# Varying a minibinder against a DUF4288 domain-containing protein

The binder covered a surface of strands and loops on its target, a DUF4288 domain-containing protein from Bacillota. Tyrosines and aliphatic side chains lay there among asparagines and charged residues.

Target sequence: MNQNQRKSSWEWYAVKLLYESIISGNPNPETIDKNYTNTYKTFEESIMLVKAQSFEHAYSIAEKKAKDEEINYLNLYEELVEKKFVDALDCFILIDEKLQSGTELYSRFLHVPKDIPREKVISHYYPETVEEYVVDQNFVLRNRDLNTKSNSK

Starting design, a helical minibinder of 87 residues: GKKERVRELIEELKEDGEDSKAVVSRLSEIGDLLEELYEEEGDEDYEEIVILISFFFRTVPGSGKLKKEEKKFLNLIIQEAEEVINR

Predicted complex (target, then binder):
């Protein structure tokens, strides 16, 4: 057992956070308009930079800030909105201290069995990016699918 | 035309995106114009933006100023609408 402790340094970490907007109550009928919908709910995936001395410290800082940012309020339709932190999903340590064009802010290694074709990797980890992706039950609505439609001509 | 009016409304949102009622009013007009463009051109990307506006309205405060999270959502809508309308 090594009793020495390494001197920790402050580094930049990118922490991926997930939030959920929970909407409850009955809308005020006098406020309902053509834009009202209650068939979907919203999650927000957000990456927060924190300065920390370890991965554990980075998660702790980011989770505390995310918890502190939880809010409740009434929306346009007088429904209760609760914005809640769900979890910290991933953490990446930055190599560069300076932010400039080309700075790598996120990197992830995916180790898959040798025989897995690249298209299966994409469809497994990024299902919303494939052209035949069916938004079955409207799991994810991504306007960034414009790239797919633009490429079709 | 409708696209020029959408562009004008987008610029207004960029200059003054703080008051929830003013934002709702401008986005409502953008949504109406995008629905008309969808009917005329058949590009489903217009309708997807209208859906985003509906999601935003479900999360926007009834009065007062937009907070950081609502501003992020508004900025997303502005970016998507601008991309589609300038295509």
């Amino acid at each position: 057992m090594n009793q020495n402790q390494r001197k920790s340094s402050w580094e930049w970490y990118a922490v991926k956070l997930l939030y959920e907007s929970i909407i409850s109550g009955n809308p005020n009928p006098e406020t309902i308009d053509k834009n009202y919908t209650n068939t979907y709910k919203t999650f927000e995936e957000s990456i927060m930079l924190v300065k920390a001395q370890s991965f554990e410290h980075a998660y702790s800082i980011a989770e505390k800030k995310a918890k502190d940012e939880e809010i409740n309020y009434l929306n346009l339709y007088e429904e209760l909105v609760e914005k809640k932190f769900v979890d910290a999903l991933d953490c990446f340590i930055l190599i560069d201290e300076k932010l400039q064009s080309g700075t790598e802010l996120y990197s992830r290694f995916l180790h898959v069995p040798k025989d897995i074709p690249r298209e299966k990797v994409i469809s497994h980890y990024y299902p919303e990016t494939v052209e035949e992706y069916v938004v079955d039950q409207n799991f994810v609505l991504r306007n960034r699918d414009l790239n797919t439609k633009s490429n079709s001509k | 035309g409708k696209k020029e009016r959408v562009r004008e409304l987008i610029e207004e949102l960029k200059e003054d995106g703080e008051d929830s009622k003013a934002v709702v009013s401008r986005l409502s007009e953008i949504g109406d114009l995008l629905e008309e463009l969808y009917e005329e051109e058949g590009d489903e990307d217009y309708e997807e933006i209208v859906i985003l506006i509906s999601f935003f309205f479900r999360t926007v405060p009834g009065s007062g100023k937009l907070k950081k999270e609502e501003k992020k959502f508004l900025n997303l809508i502005i970016q998507e609408a601008e991309e589609v309308i300038n295509r």

All structures were computer models, and the effects on binding were predicted from them rather than measured. Each variant was made from the best design so far and compared with it.

## S54Y

S54Y likely disfavored complex formation. The binder's S54, in helix 3, had hydrogen-bonded to the backbone of target N35. With tyrosine, the binder could not be placed reliably, perhaps because a large ring did not fit so close to the target's main chain.

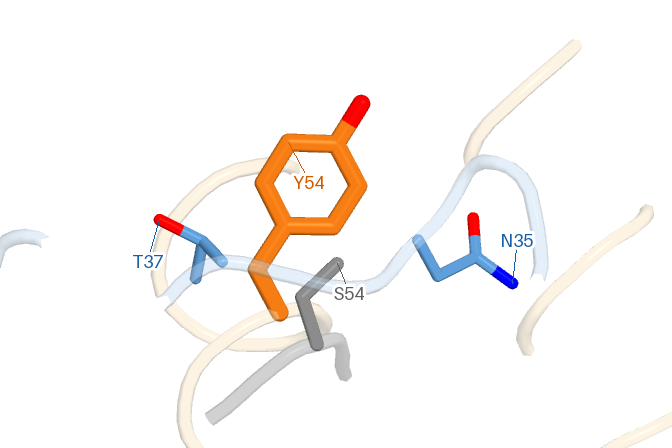
S54Y beside target N35 and T37, with the old side chain gray, the new one orange and target residues blue. Each close-up shows one of several predicted models, with close polar atoms joined by dashes; the text counts only contacts that most of the models share.

## R58Q

R58Q brought no real change in predicted binding and was not kept. This helix 3 arginine had lain against target I23, Y36 and N38 and formed a salt bridge with E79. Glutamine lost the bridge but retained the I23 contact and a backbone hydrogen bond to target N75. A new bond to the backbone of target Y40 may have compensated.

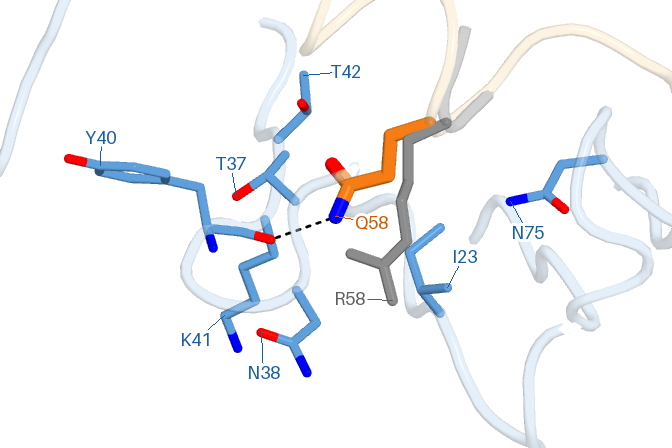
R58Q among target I23, T37, N38, Y40 and N75.

## E48K

With E48K, predicted target engagement was comparable to that of the starting design, which was retained. The helix 3 glutamate had only grazed target R142 and N143, while lysine rested against target L146. Such peripheral contacts may explain why reversing the charge was tolerated.

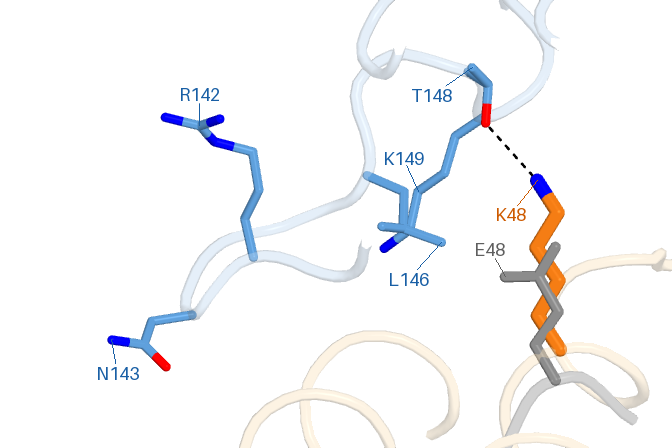
E48K near target R142, N143 and L146.

## R58Y

R58Y was predicted to make the binder far less sticky, and no dependable bound arrangement emerged. A rigid ring probably could not follow the path of flexible arginine or glutamine past target I23.

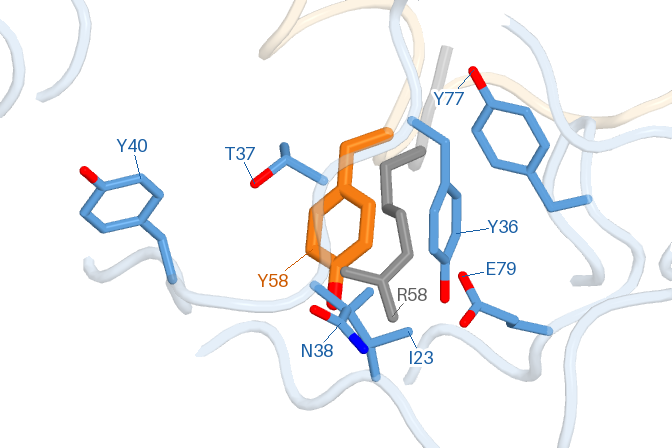
R58Y with target I23, Y36, N38 and E79.

## F57N

F57N likely worked against complex formation. In helix 3, F57 had nestled against target N35, L76 and Y77. The variant's placement was uncertain, but a small polar amide would be a poor substitute for a ring covering leucine and tyrosine.

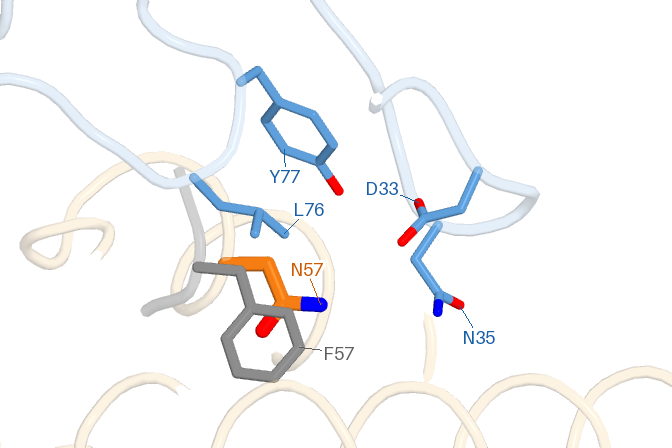
F57N facing target N35, L76 and Y77.

## R58P

R58P led to a decline in predicted binding and left the complex poorly defined. Proline cannot reach as far as arginine and lacks a backbone amide hydrogen, so it may have both removed contacts and distorted helix 3.

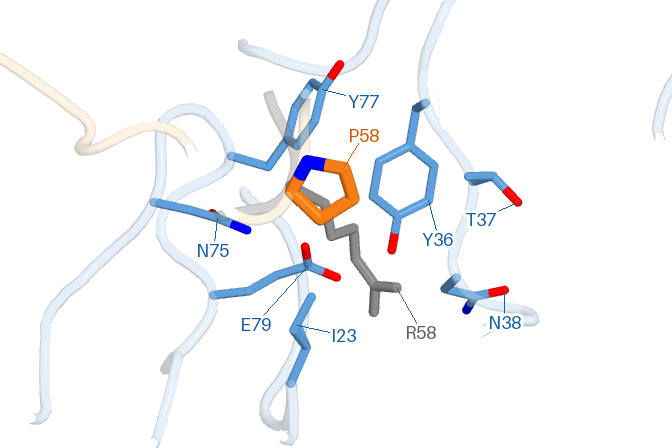
R58P alongside target I23, Y36, N75 and E79.

## R58G/E80D

R58G/E80D reduced predicted engagement. Glycine removed the side chain that had reached target I23 and E79, while aspartate shortened a helix 4 residue that had touched target N143. The model gave no trustworthy complex, and either mutation could have been responsible.

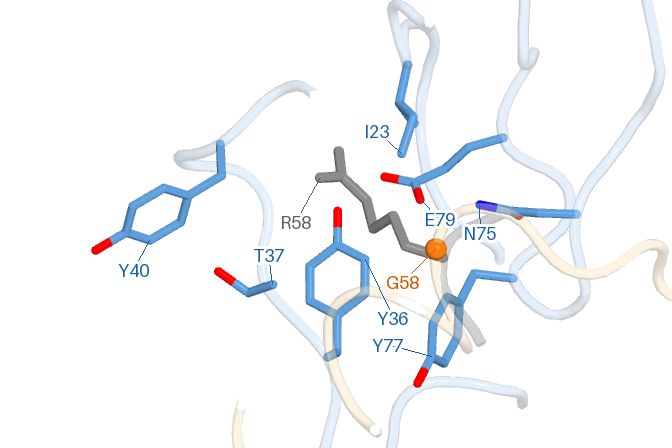
R58G amid target I23, Y36, N75 and E79.

## S54A

S54A left the binder no more or less sticky in the prediction and was not adopted. Alanine replaced the hydrogen bond to target N35 with simple packing. Set beside the tyrosine result, this suggested that small size mattered more than the hydroxyl.

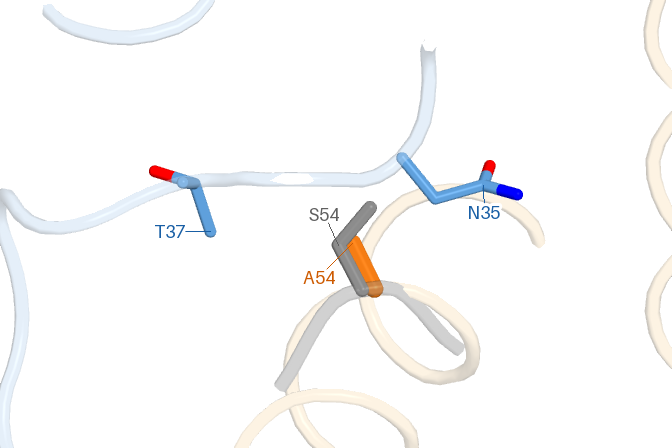
S54A next to target N35 and T37.

## R58E

R58E likely disfavored complex formation by a wide margin. No convincing pose was found, but charge offered an explanation: an acid now occupied the position that had paired with target E79. Neutral glutamine, of nearly the same size, had been tolerated.

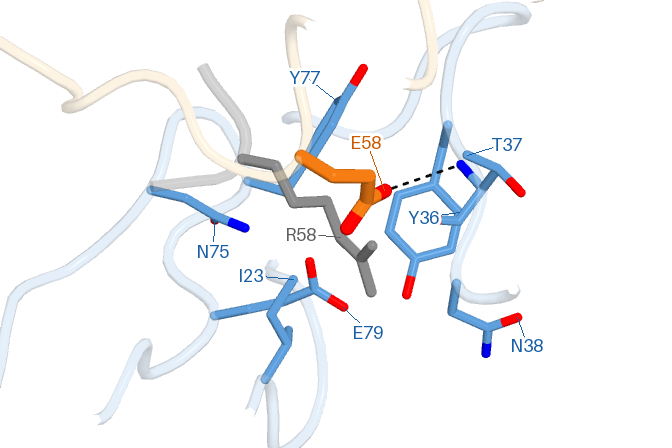
R58E with target I23, Y36, Y77 and E79.

## E69F

E69F improved predicted binding and was carried forward. The binder's glutamate, in helix 4, had touched target K83 but sat near another acid, the target's own E69. Phenylalanine lay against target E44 and K83, plausibly relieving repulsion while covering the carbon-rich stems of those charged side chains.

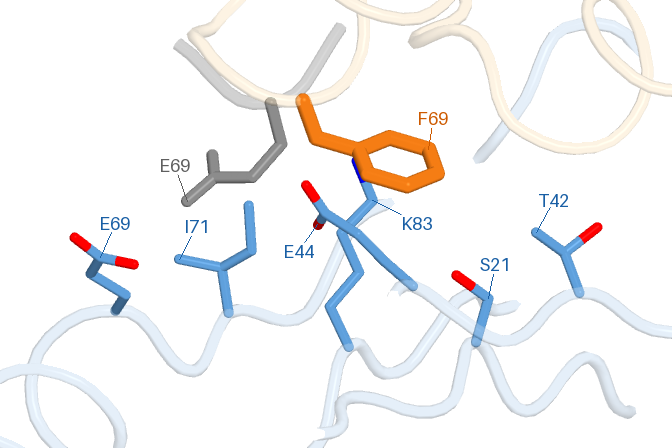
Binder mutation E69F near target E44, E69 and K83.

## R58V/E70Y

R58V/E70Y lowered predicted engagement relative to the E69F design. Valine touched target I23, T37 and Y77 but made no salt bridge with E79. In helix 4, tyrosine gave up E70's hydrogen bond to target Y73 and salt bridge with K83, finding no lasting partner. The costs of the two mutations could not be separated.

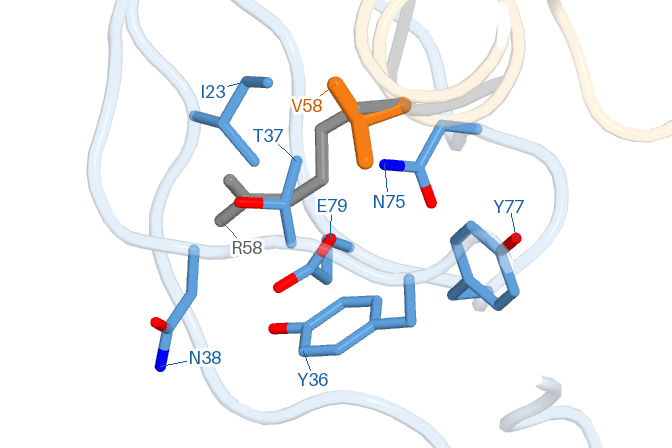
R58V among target I23, T37, Y77 and E79.

## F57S

F57S rendered the modelled binder less sticky. Serine scarcely reached target N35, L76 and Y77, which the ring had covered. New contacts elsewhere, including binder K21 against target L76, apparently did not make up the loss.

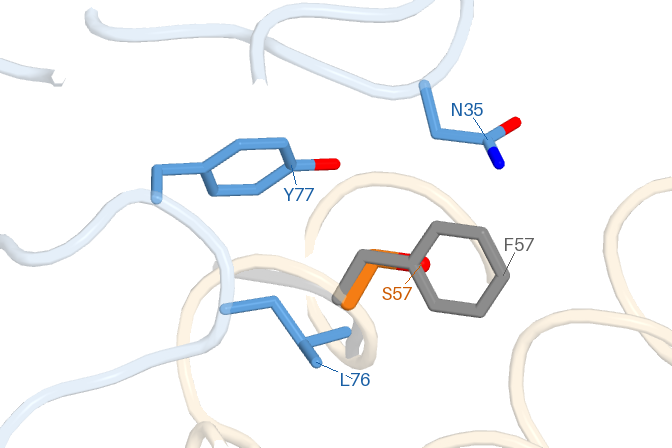
F57S opposite target N35, L76 and Y77.

## F57I/F69D

F57I/F69D likely hindered complex formation. Isoleucine still met target N35 and Y77 but lost L76. Aspartate formed a salt bridge with target K83 at the price of approaching the like-charged E44, and the binder shifted on the surface. Lost packing, repulsion or both may have contributed.

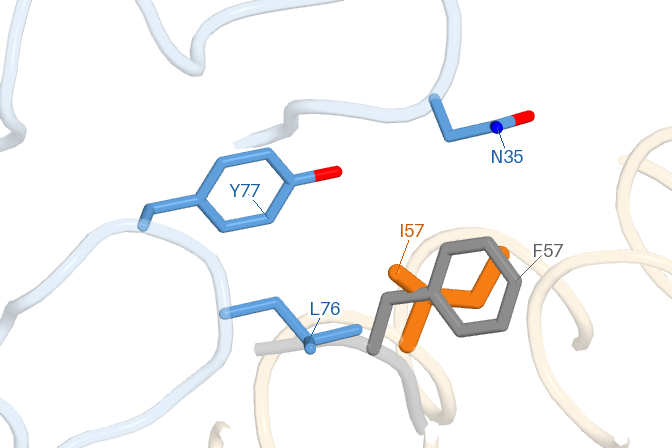
F57I beside target N35, L76 and Y77.

## T59L

T59L brought an improvement in predicted binding and joined E69F in the best design so far. At the end of helix 3, leucine preserved the backbone hydrogen bond to target Y73 and added packing against target T42. The longer nonpolar side chain probably filled space that threonine had left open.

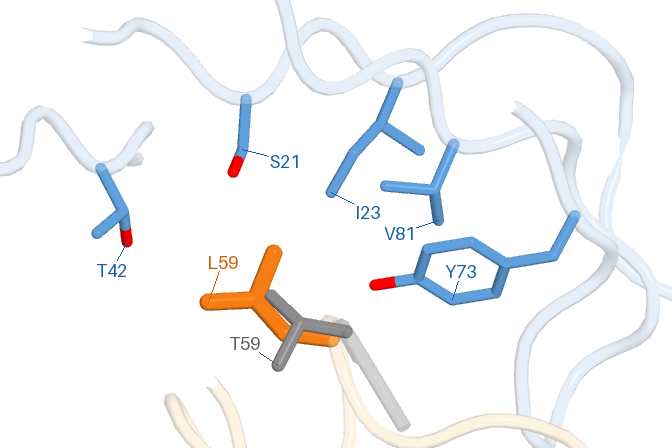
T59L with target I23, T42, Y73 and V81.

## F55K

With F55K, predicted engagement was comparable to that of the T59L/E69F design, so phenylalanine stayed. This helix 3 ring had contacted target T37 and Y40. Lysine kept only Y40, which binder I51 now also touched, and its methylene chain may have stood in for part of the ring.

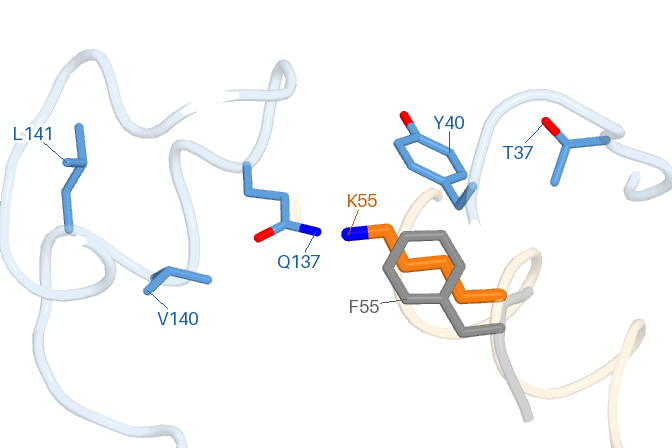
F55K near target T37, Y40 and V140.

## D32I/L76K

D32I/L76K was predicted to make the binder less sticky. In helix 2, isoleucine lost D32's salt bridge and merely brushed target K34. In helix 4, the binder's L76 had leaned on target N143 and D145, whereas lysine held no consistent contact. Either loss could have explained the decline.

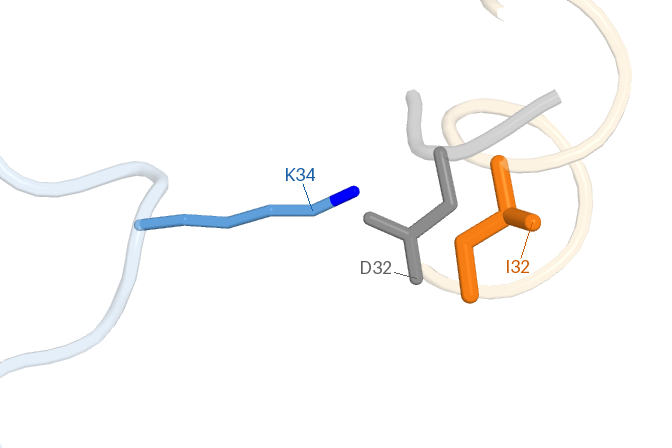
D32I beside target K34.

## F55I/E70Q

F55I/E70Q likely favored complex formation, and both mutations were kept. Isoleucine retained target Y40 and exchanged T37 for V140, while glutamine preserved the hydrogen bond to target Y73 without a charge. Nearby, binder I51 gained contact with target Y40, though binder R58 lost its bond to the backbone of target T37 and binder F69 parted from target E44. Better nonpolar fit or removal of the charge might have helped, but neither mutation was tested alone.

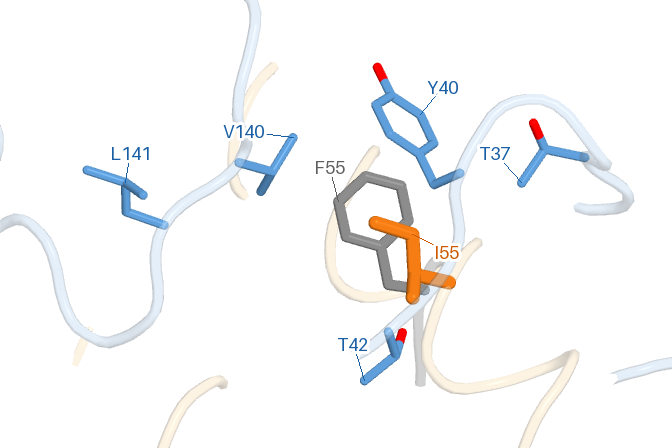
F55I among target T37, Y40, V140 and L141.

## P61M/Q70S

P61M/Q70S sharply reduced predicted engagement relative to the best design so far. Methionine, in the loop after helix 3, still touched target Y73, but serine lost glutamine's hydrogen bond to that residue. Serine was probably too short, and removing proline may also have loosened a loop that paired with the target's backbone.

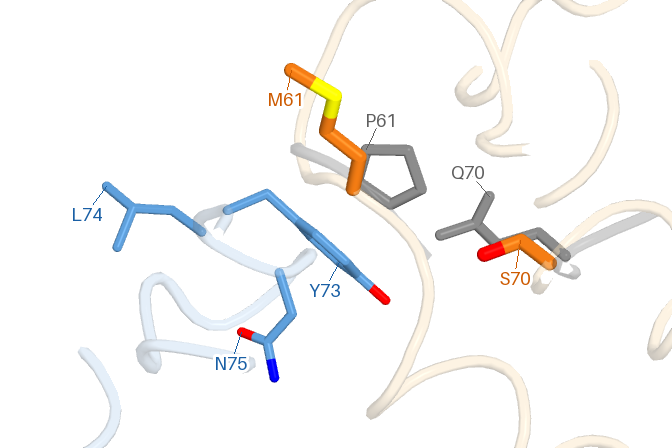
P61M and Q70S with target Y73, L74 and N75.

## The final design

The best design overall carried F55I/T59L/E69F/E70Q. Its predicted binding was far better than that of the start, and its interface was modelled with confidence.

Final sequence: GKKERVRELIEELKEDGEDSKAVVSRLSEIGDLLEELYEEEGDEDYEEIVILISIFFRLVPGSGKLKKFQKKFLNLIIQEAEEVINR

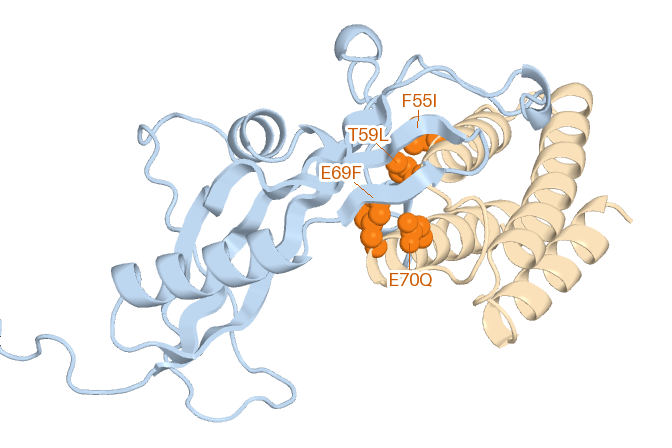
The final complex, with the target pale blue, the binder pale orange and side chains that differ from the start as orange spheres.

## What this target wants from a binder

The predictions favored an interface centered on binder helix 3 and the following loop, where V60 and G62 paired backbone to backbone with target L76 and L74. They favored a small residue at binder position 54, phenylalanine at 57 over target L76 and Y77, and leucine at 59 against target T42. Position 58 suited a long, flexible polar side chain, either arginine or glutamine. Position 55 was more permissive, with every residue tried there reaching target Y40.

In helix 4, the predictions preferred phenylalanine at 69 against target K83. With less certainty, because the evidence came from paired mutations, they supported glutamine at 70 bonding to target Y73, along with keeping binder D32, P61 and L76. The changes to avoid, on these predictions, were bulk at 54, small polar residues at 57, tyrosine, proline or an acid at 58, and negative charge at 69.